The target was Prefoldin subunit 1 from Chlamydomonas.

Target sequence: MASEQEEREKAFLELQDRAQTNVDLLRRVLQSERAATVTKQRMELVMAELKAVPDSAPIYQQIGRAYFLEPKAAVLKDGEETIKAATTEAEVCKKKMETLEKKLAETKKEMQELAKAS

Starting nanobody, numbered sequentially: QVQLQESGGGLVQAGGSLRLSCAASGSIFFIYFMGWYRQAPGKQREFVAISFGSEPIIAGSVKGRFTISRDNAKNTVYLQMNSLEPEDTAVYYCNVFVQRQRYWGQGTQVTVSA

In silico complex, binder last:
Amino acid sequence: MASEQEEREKAFLELQDRAQTNVDLLRRVLQSERAATVTKQRMELVMAELKAVPDSAPIYQQIGRAYFLEPKAAVLKDGEETIKAATTEAEVCKKKMETLEKKLAETKKEMQELAKAS
Amino acid sequence: QVQLQESGGGLVQAGGSLRLSCAASGSIFFIYFMGWYRQAPGKQREFVAISFGSEPIIAGSVKGRFTISRDNAKNTVYLQMNSLEPEDTAVYYCNVFVQRQRYWGQGTQVTVSA
Repeated sequence: MASEQEEREKAFLELQDRAQTNVDLLRRVLQSERAATVTKQRMELVMAELKAVPDSAPIYQQIGRAYFLEPKAAVLKDGEETIKAATTEAEVCKKKMETLEKKLAETKKEMQELAKAS
Repeated sequence: QVQLQESGGGLVQAGGSLRLSCAASGSIFFIYFMGWYRQAPGKQREFVAISFGSEPIIAGSVKGRFTISRDNAKNTVYLQMNSLEPEDTAVYYCNVFVQRQRYWGQGTQVTVSA
């Protein structure tokens, strides 16, 4: 009987730890989703400006401390690949968030059931 | 290092009310889990209530009588205790869980007389 109460309190603490882990991971995934969304939006603006630049104009990219002349077509291709990658990353993050939210809700239900028996 | 300051305990007659407060300081991270445990003399510490998300979790023995709430701007959790009974007599401990570490207050005594 004292052993049953000890086991219930231990189980409750373990569920709380699991819930904390899920909350920490959800926060990190949300941060990744936000970063991917910002990357996508910023690159879309850059691409719109680049498409307006004449094909004859030099385009320099900063790589470290140096500026390199790049063909417009290569810069546009790299930009499109960046947008595609960021879009995919944001979608993956949203699906992970849905899964983690479901896991957190399940853990909360388990904690509620243990609290009922207290 | 998180520090907890509990207050609000005391002596009250059965049927009375008390409100406990616990302010957390020293964390640069958001504290998701804040709650209360209690321990009566000669008994094991038991769960009372915890706040996370929009709905708290409350022990069945105090459901309907105790309410937990929090003020995130102050990192403070509250326990409103109504319809107090002598069996609620215990030392009440604030508990927070942040960055995978548990922190406990020193406890505040609640005594309910008949």

All structures and effects described here are model predictions, untested by experiment.

Design 1 made F30->G/Y32->A/I58->Y in the starting nanobody, the initial reference. In CDR1, F30 had no stable contact and Y32 lay against target V23, while I58 in CDR2 grazed target A115. The predicted effect was neutral. A32 lost its contact, G30 brushed target R27 and Y58 stayed marginal, so tyrosine 32 may have contributed little.

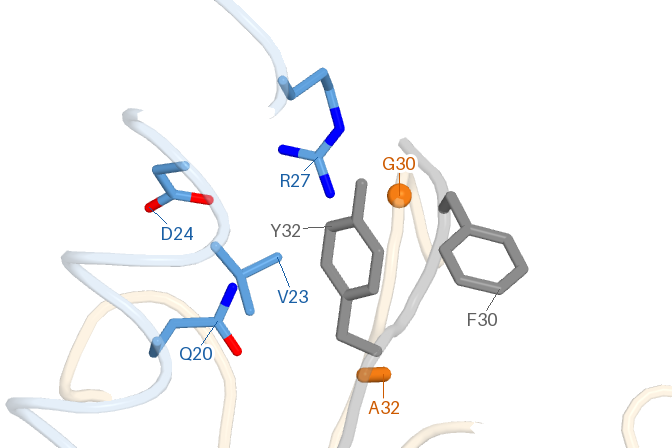
Y32->A and F30->G near target Q20, V23, D24 and R27, with old side chains gray, new ones orange and target residues blue. Only one of the repeated predictions is pictured each time, with dashes for its possible hydrogen bonds; only those that persist from model to model count as bonds in the text.

Design 2 introduced Y32->F/V98->I/R102->Q. Y32 rested on target V23; in CDR3, V98 had no lasting contact and R102 hydrogen-bonded to target Q16. It ranked far better and became the reference. F32 kept V23, I98 stayed uninvolved and Q102 only skimmed target L13. Elsewhere, binder F30 packed on target R27, framework R45 met target E9, and framework Y37 gained a hydrogen bond to Q16. The binder seemed to sit more fully along the helix, though no single substitution could be credited.

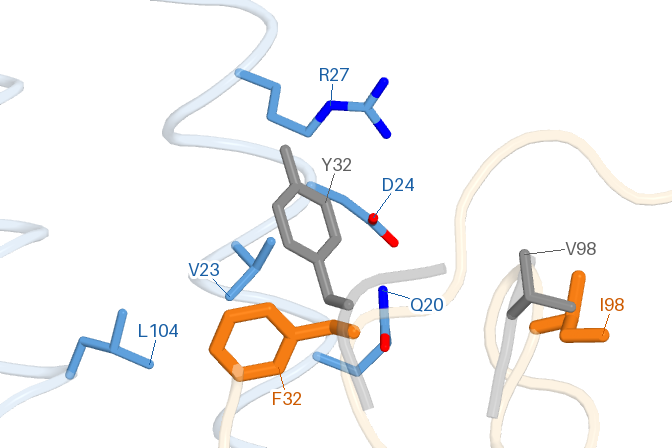
Y32->F and V98->I with target Q20, V23, D24, R27 and L104.

Design 3 tried F29->Y/F30->D/I57->L. F29 grazed target R27 and F30 packed on it, while I57 in CDR2 covered target M111 and Q112. The substitutions were predicted to impair binding severely. No reliable pose emerged, leaving no contacts to explain the result.

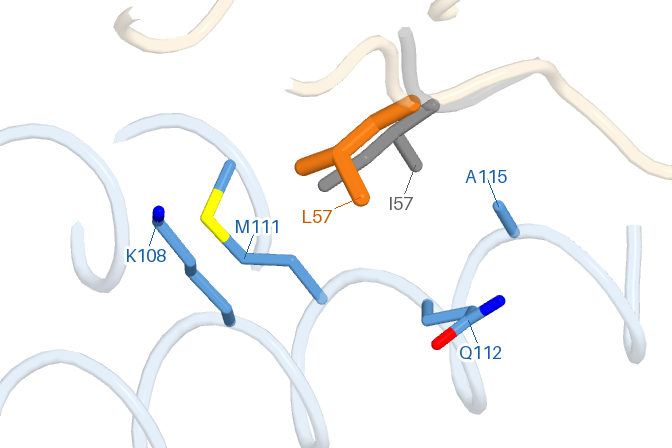
I57->L with target K108, M111, Q112 and A115.

Design 4 combined F32->S/I50->N/F97->L. F32 contacted target V23, I50 in CDR2 touched Q16 and M111, and F97 in CDR3 lay across L13, Q16 and D17. It ranked far worse. S32 and N50 hydrogen-bonded to target Q20 and Q16, respectively, and L97 packed on both. The new polar bonds probably could not replace nonpolar packing on V23 and M111, although L97 may have shared the blame.

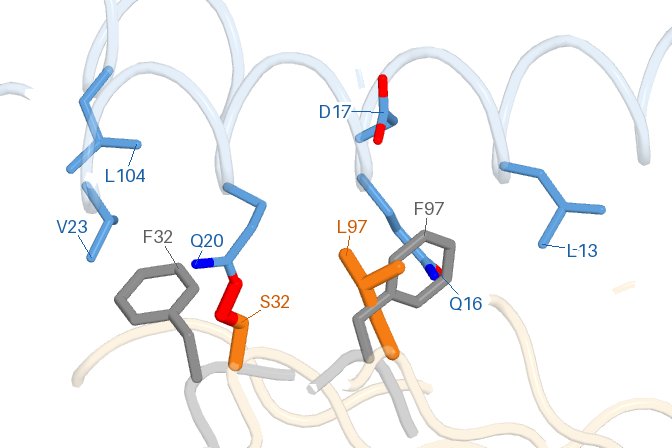
F97->L and F32->S with target L13, Q16, D17, Q20, V23 and L104.

Design 5 carried F32->W/F33->W in CDR1, where F32 met target V23 and F33 sat on Q16, A19 and Q20. This was computed to be strongly unfavorable, and the binder could not be placed with confidence. The bulkier rings may not have fitted against the helix.

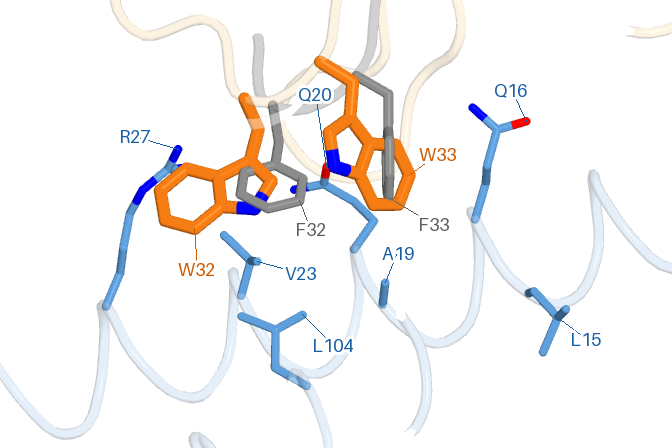
F33->W and F32->W among target Q16, A19, Q20, V23 and L104.

Design 6 made F33->W/R100->L/Q102->E. F33 covered target Q16, A19 and Q20, R100 in CDR3 formed a salt bridge with D17 and a hydrogen bond to T21, and Q102 brushed L13. The predicted effect was strongly negative, again without a dependable pose. W33, shared with design 5, was a suspect, but so was making CDR3 more negative beside the acidic D17.

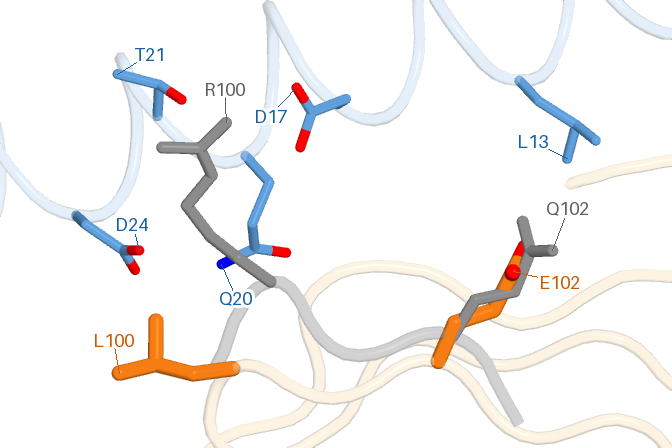
R100->L and Q102->E, overlaid on the reference pose, near target L13, D17, Q20, T21 and D24.

Design 7 tested F29->Y/F30->D/R100->K. Both phenylalanines bordered target R27, and R100 bonded to D17 and T21. Its ranking was essentially unchanged. Y29 had no stable contact, D30 made a backbone hydrogen bond with R27, and K100 only grazed D17 and T21, suggesting that the salt bridge was dispensable. Because Y29 and D30 were tolerated here, I57->L became the likeliest cause of the loss in design 3.

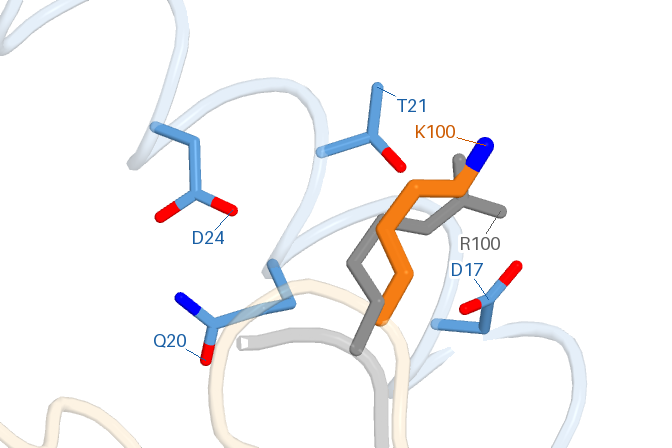
R100->K with target D17, Q20, T21 and D24.

Design 8 paired A59->F/Q102->L. A59 in CDR2 lightly touched target A115 and S118, as Q102 did L13. It ranked worse. F59 packed on target F12 and A115, and L102 remained marginal. The framework contacts rearranged, with binder Y37 losing its packing on target E9 and its hydrogen bond to Q16. The added ring may have displaced the framework.

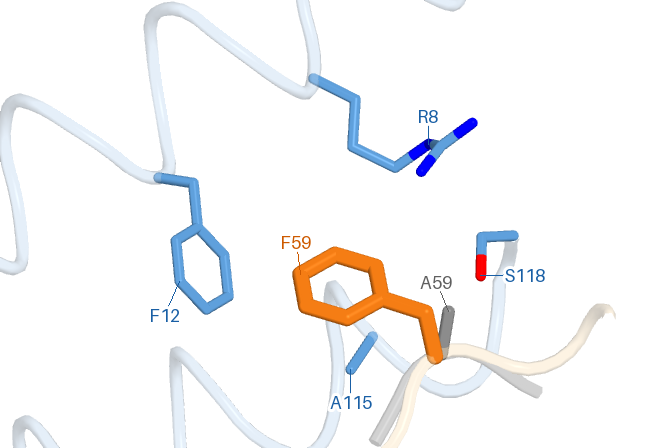
A59->F with target R8, F12, A115 and S118.

Design 9 introduced A59->T/N95->L/R100->L. A59 skimmed target A115 and S118, N95 in CDR3 hydrogen-bonded to Q16, and R100 engaged D17 and T21. The combination was computed to be unfavorable. The binder moved to another site, with T59 near target P58, L95 on target E49, and L100 on target Q41, R42 and L45. Replacing hydrogen-bonding side chains with leucines plausibly removed polar anchors for the original pose.

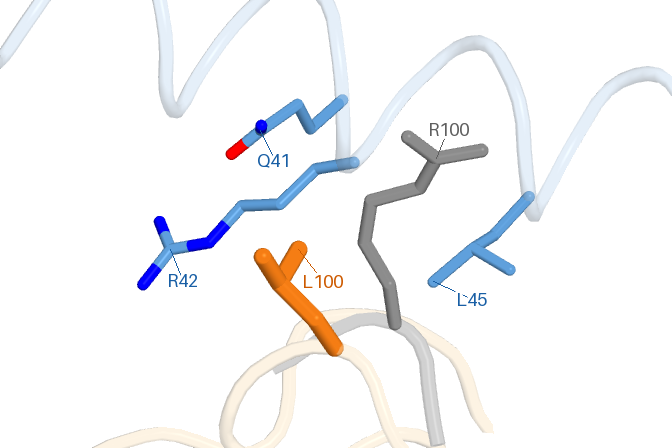
R100->L with target Q41, R42 and L45, the reference binder overlaid on the new pose.

Design 10 made F29->S/F32->Y, where F29 brushed target R27 and F32 rested on V23. This was predicted to impair binding. S29 had no persistent contact, Y32 still met V23, and binder R100 lost its hydrogen bond to target T21. These small shifts did not clearly explain the decline.

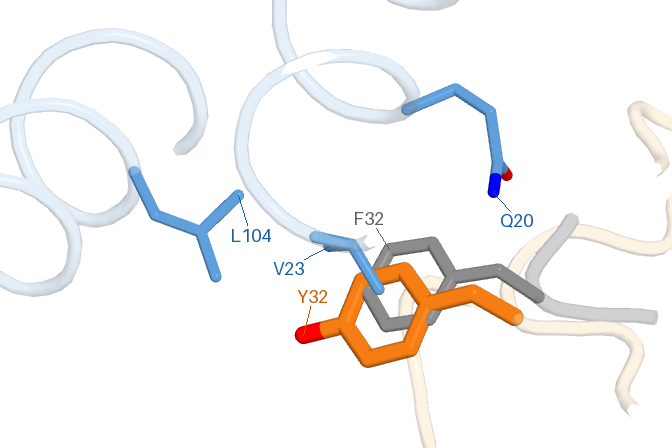
F32->Y with target Q20, V23 and L104.

Design 11 tried E55->D/F97->H. E55 in CDR2 formed a salt bridge with target K108, and F97 lay on L13, Q16 and D17. The predicted effect was positive, making this the reference. D55 kept the bridge and added packing on K108, while H97 settled against target D17 and Q20; binder R100 again lost its bond to T21. The shorter acid may have held the lysine more snugly, and histidine may have suited its polar neighbors.

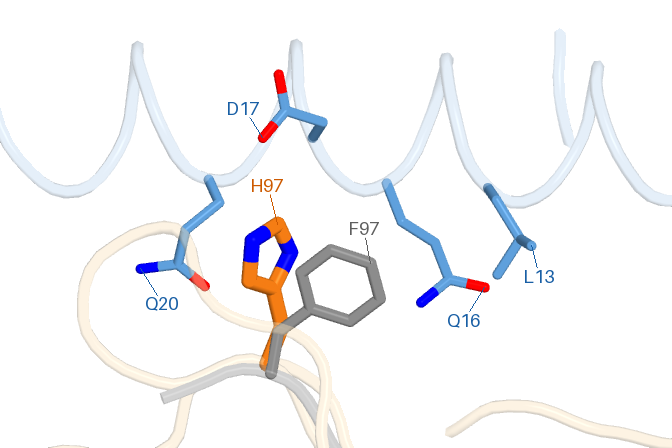
F97->H with target L13, Q16, D17 and Q20.

Design 12 combined F30->L/F32->Y/I50->F. F30 contacted target R27, F32 touched V23, and I50 spanned Q16 and M111. It ranked level with the reference. L30 and F50 kept the same partners, while Y32 retained V23 and added packing and hydrogen bonds with target Q20 and R27. Losses elsewhere, including binder F33 on target Q16, perhaps offset these gains. Tyrosine 32 was thus not always a liability.

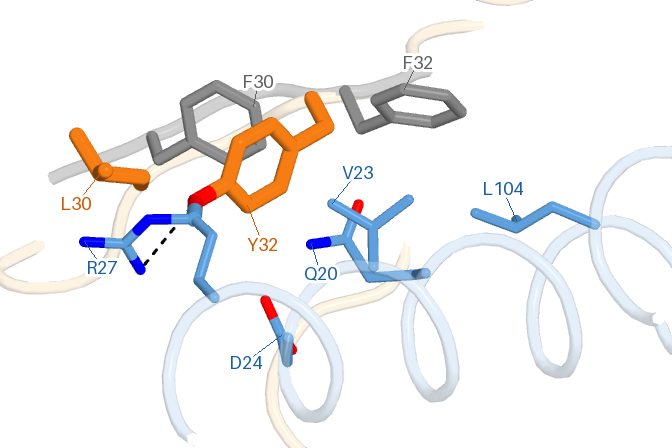
F32->Y and F30->L with target Q20, V23, D24, R27 and L104.

Design 13 carried F32->L/I50->V/R100->Y. F32 lay on target V23, I50 on Q16 and M111, and R100 now only grazed T21 and D24. Predicted binding was about the same. L32 covered target A19, Q20 and V23, V50 shifted to F12, and Y100 packed on D17 and hydrogen-bonded to T21. Binder Y37 lost its bond to Q16. Aliphatic side chains apparently could serve at both 32 and 50.

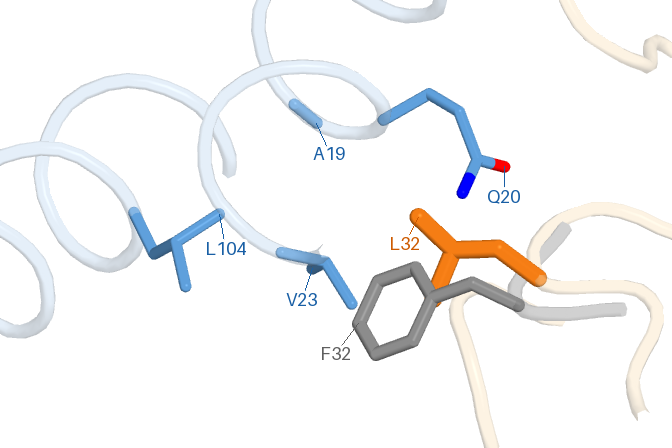
F32->L with target A19, Q20, V23 and L104.

Design 14 made I58->V/H97->G/Q101->R. I58 brushed target A115, H97 packed on D17 and Q20, and Q101 in CDR3 had no regular partner. It was predicted to improve binding and became the reference. V58 stayed marginal, R101 made no stable contact and G97 barely reached Q20. However, binder Q99 gained a backbone hydrogen bond with Q20, and Y37 packed on target Q16. Glycine may have let CDR3 approach the helix, even though this put binder R100 near the like-charged target R28.

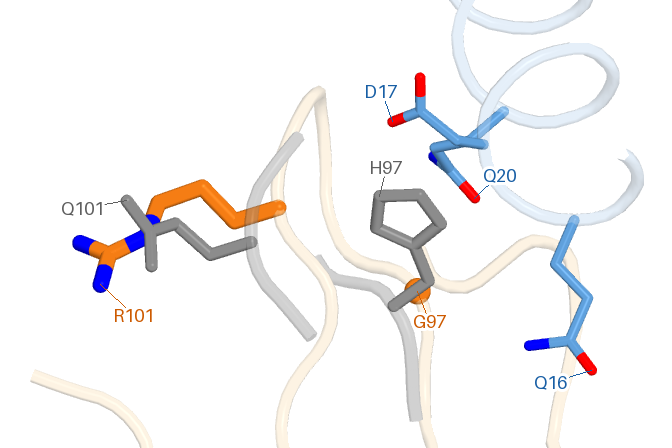
H97->G and Q101->R with target Q16, D17 and Q20.

Design 15 tested F29->Y/R100->S. F29 skimmed target R27, and R100, close to R28, made a backbone hydrogen bond with D24. The computed effect was negligible. Y29 grazed target R27 and Q31, while S100 kept the backbone bond and added another hydrogen bond to D24. Any relief from charge repulsion may have been cancelled by binder Y37, Q44 and R45 losing contacts with target E9.

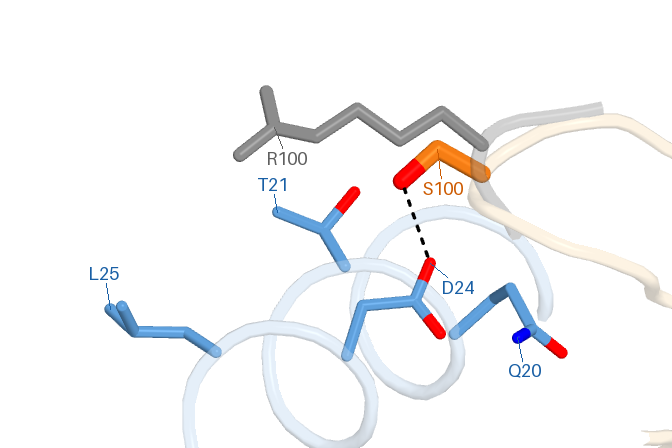
R100->S with target Q20, T21, D24 and L25.

Design 16 introduced F52->G/I57->L/A59->T in CDR2. F52 nestled among target A19, L104, T107, K108 and M111, I57 covered M111 and Q112, and A59 bordered A115 and S118. It ranked far worse and yielded no trustworthy pose. Removing a ring that bridged both helices was a likely cause, but L57 and T59 had also appeared in poorer designs.

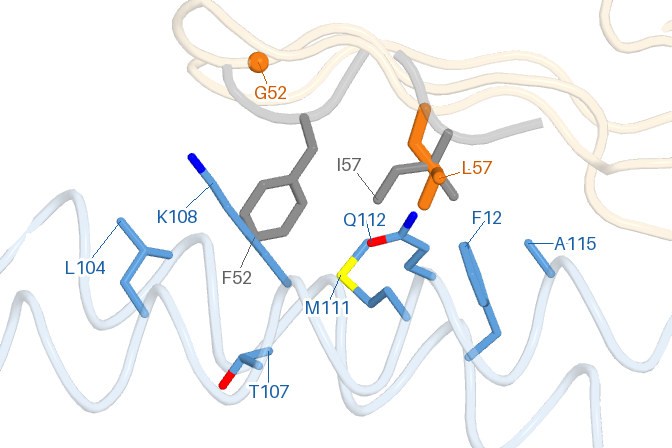
I57->L and F52->G with target L104, T107, K108, M111, Q112 and A115.

Design 17 made G97->F/R101->Q, restoring the starting residues. G97 only brushed target Q20, and R101 had no steady partner. The predicted effect was negative. F97 packed on target Q16, D17 and Q20, but binder Q99 lost its backbone bond to Q20 and Y37 its packing on Q16. The ring may have held CDR3 away from the helix, although the lost charge at 101 could also have mattered.

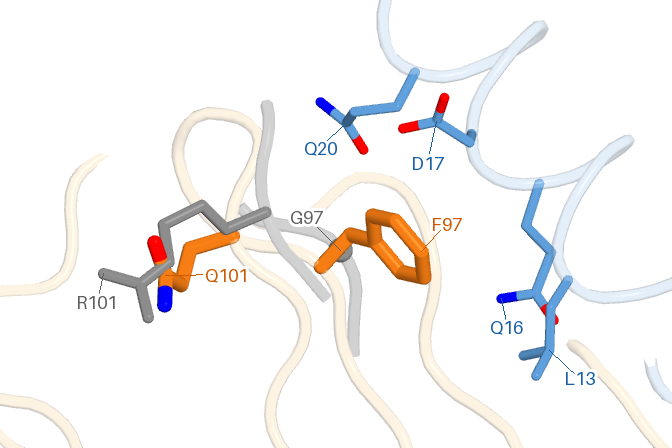
G97->F and R101->Q with target L13, Q16, D17 and Q20.

Design 14 was the best overall, ranking far better than the start with a confidently predicted interface. It carried Y32->F/E55->D/I58->V/F97->G/V98->I/Q101->R/R102->Q.

Final sequence: QVQLQESGGGLVQAGGSLRLSCAASGSIFFIFFMGWYRQAPGKQREFVAISFGSDPIVAGSVKGRFTISRDNAKNTVYLQMNSLEPEDTAVYYCNVGIQRRQYWGQGTQVTVSA

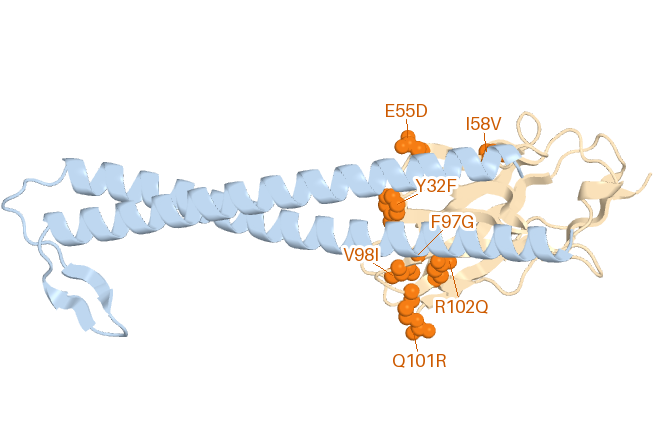
The final complex, with the target pale blue, the binder pale orange and side chains that differ from the start as orange spheres.

Overall, the predictions favored a binder spanning the target's two terminal helices. Nonpolar side chains carried the core: binder F52, I57 and I50 around target M111, F47 on F12, F32 on V23 and L104, and F33 on Q16. Polar groups complemented them, with binder Y37, N95 and Q102 hydrogen-bonding to target Q16, Q44 and R45 engaging E9, and the acidic D55 pairing with K108. The backbone of binder G60 and S61 held the target's C-terminal end.

The predictions also favored glycine at binder position 97, alongside R101, and tolerated several residues at 29, 30 and 100. They argued against tryptophan at 33, leucine at 57, enlarging A59, removing the ring at 52, replacing N95 with leucine, and making 32 and 50 polar and small together. Each of these was tested only alongside other substitutions, so the individual warnings remained inferences.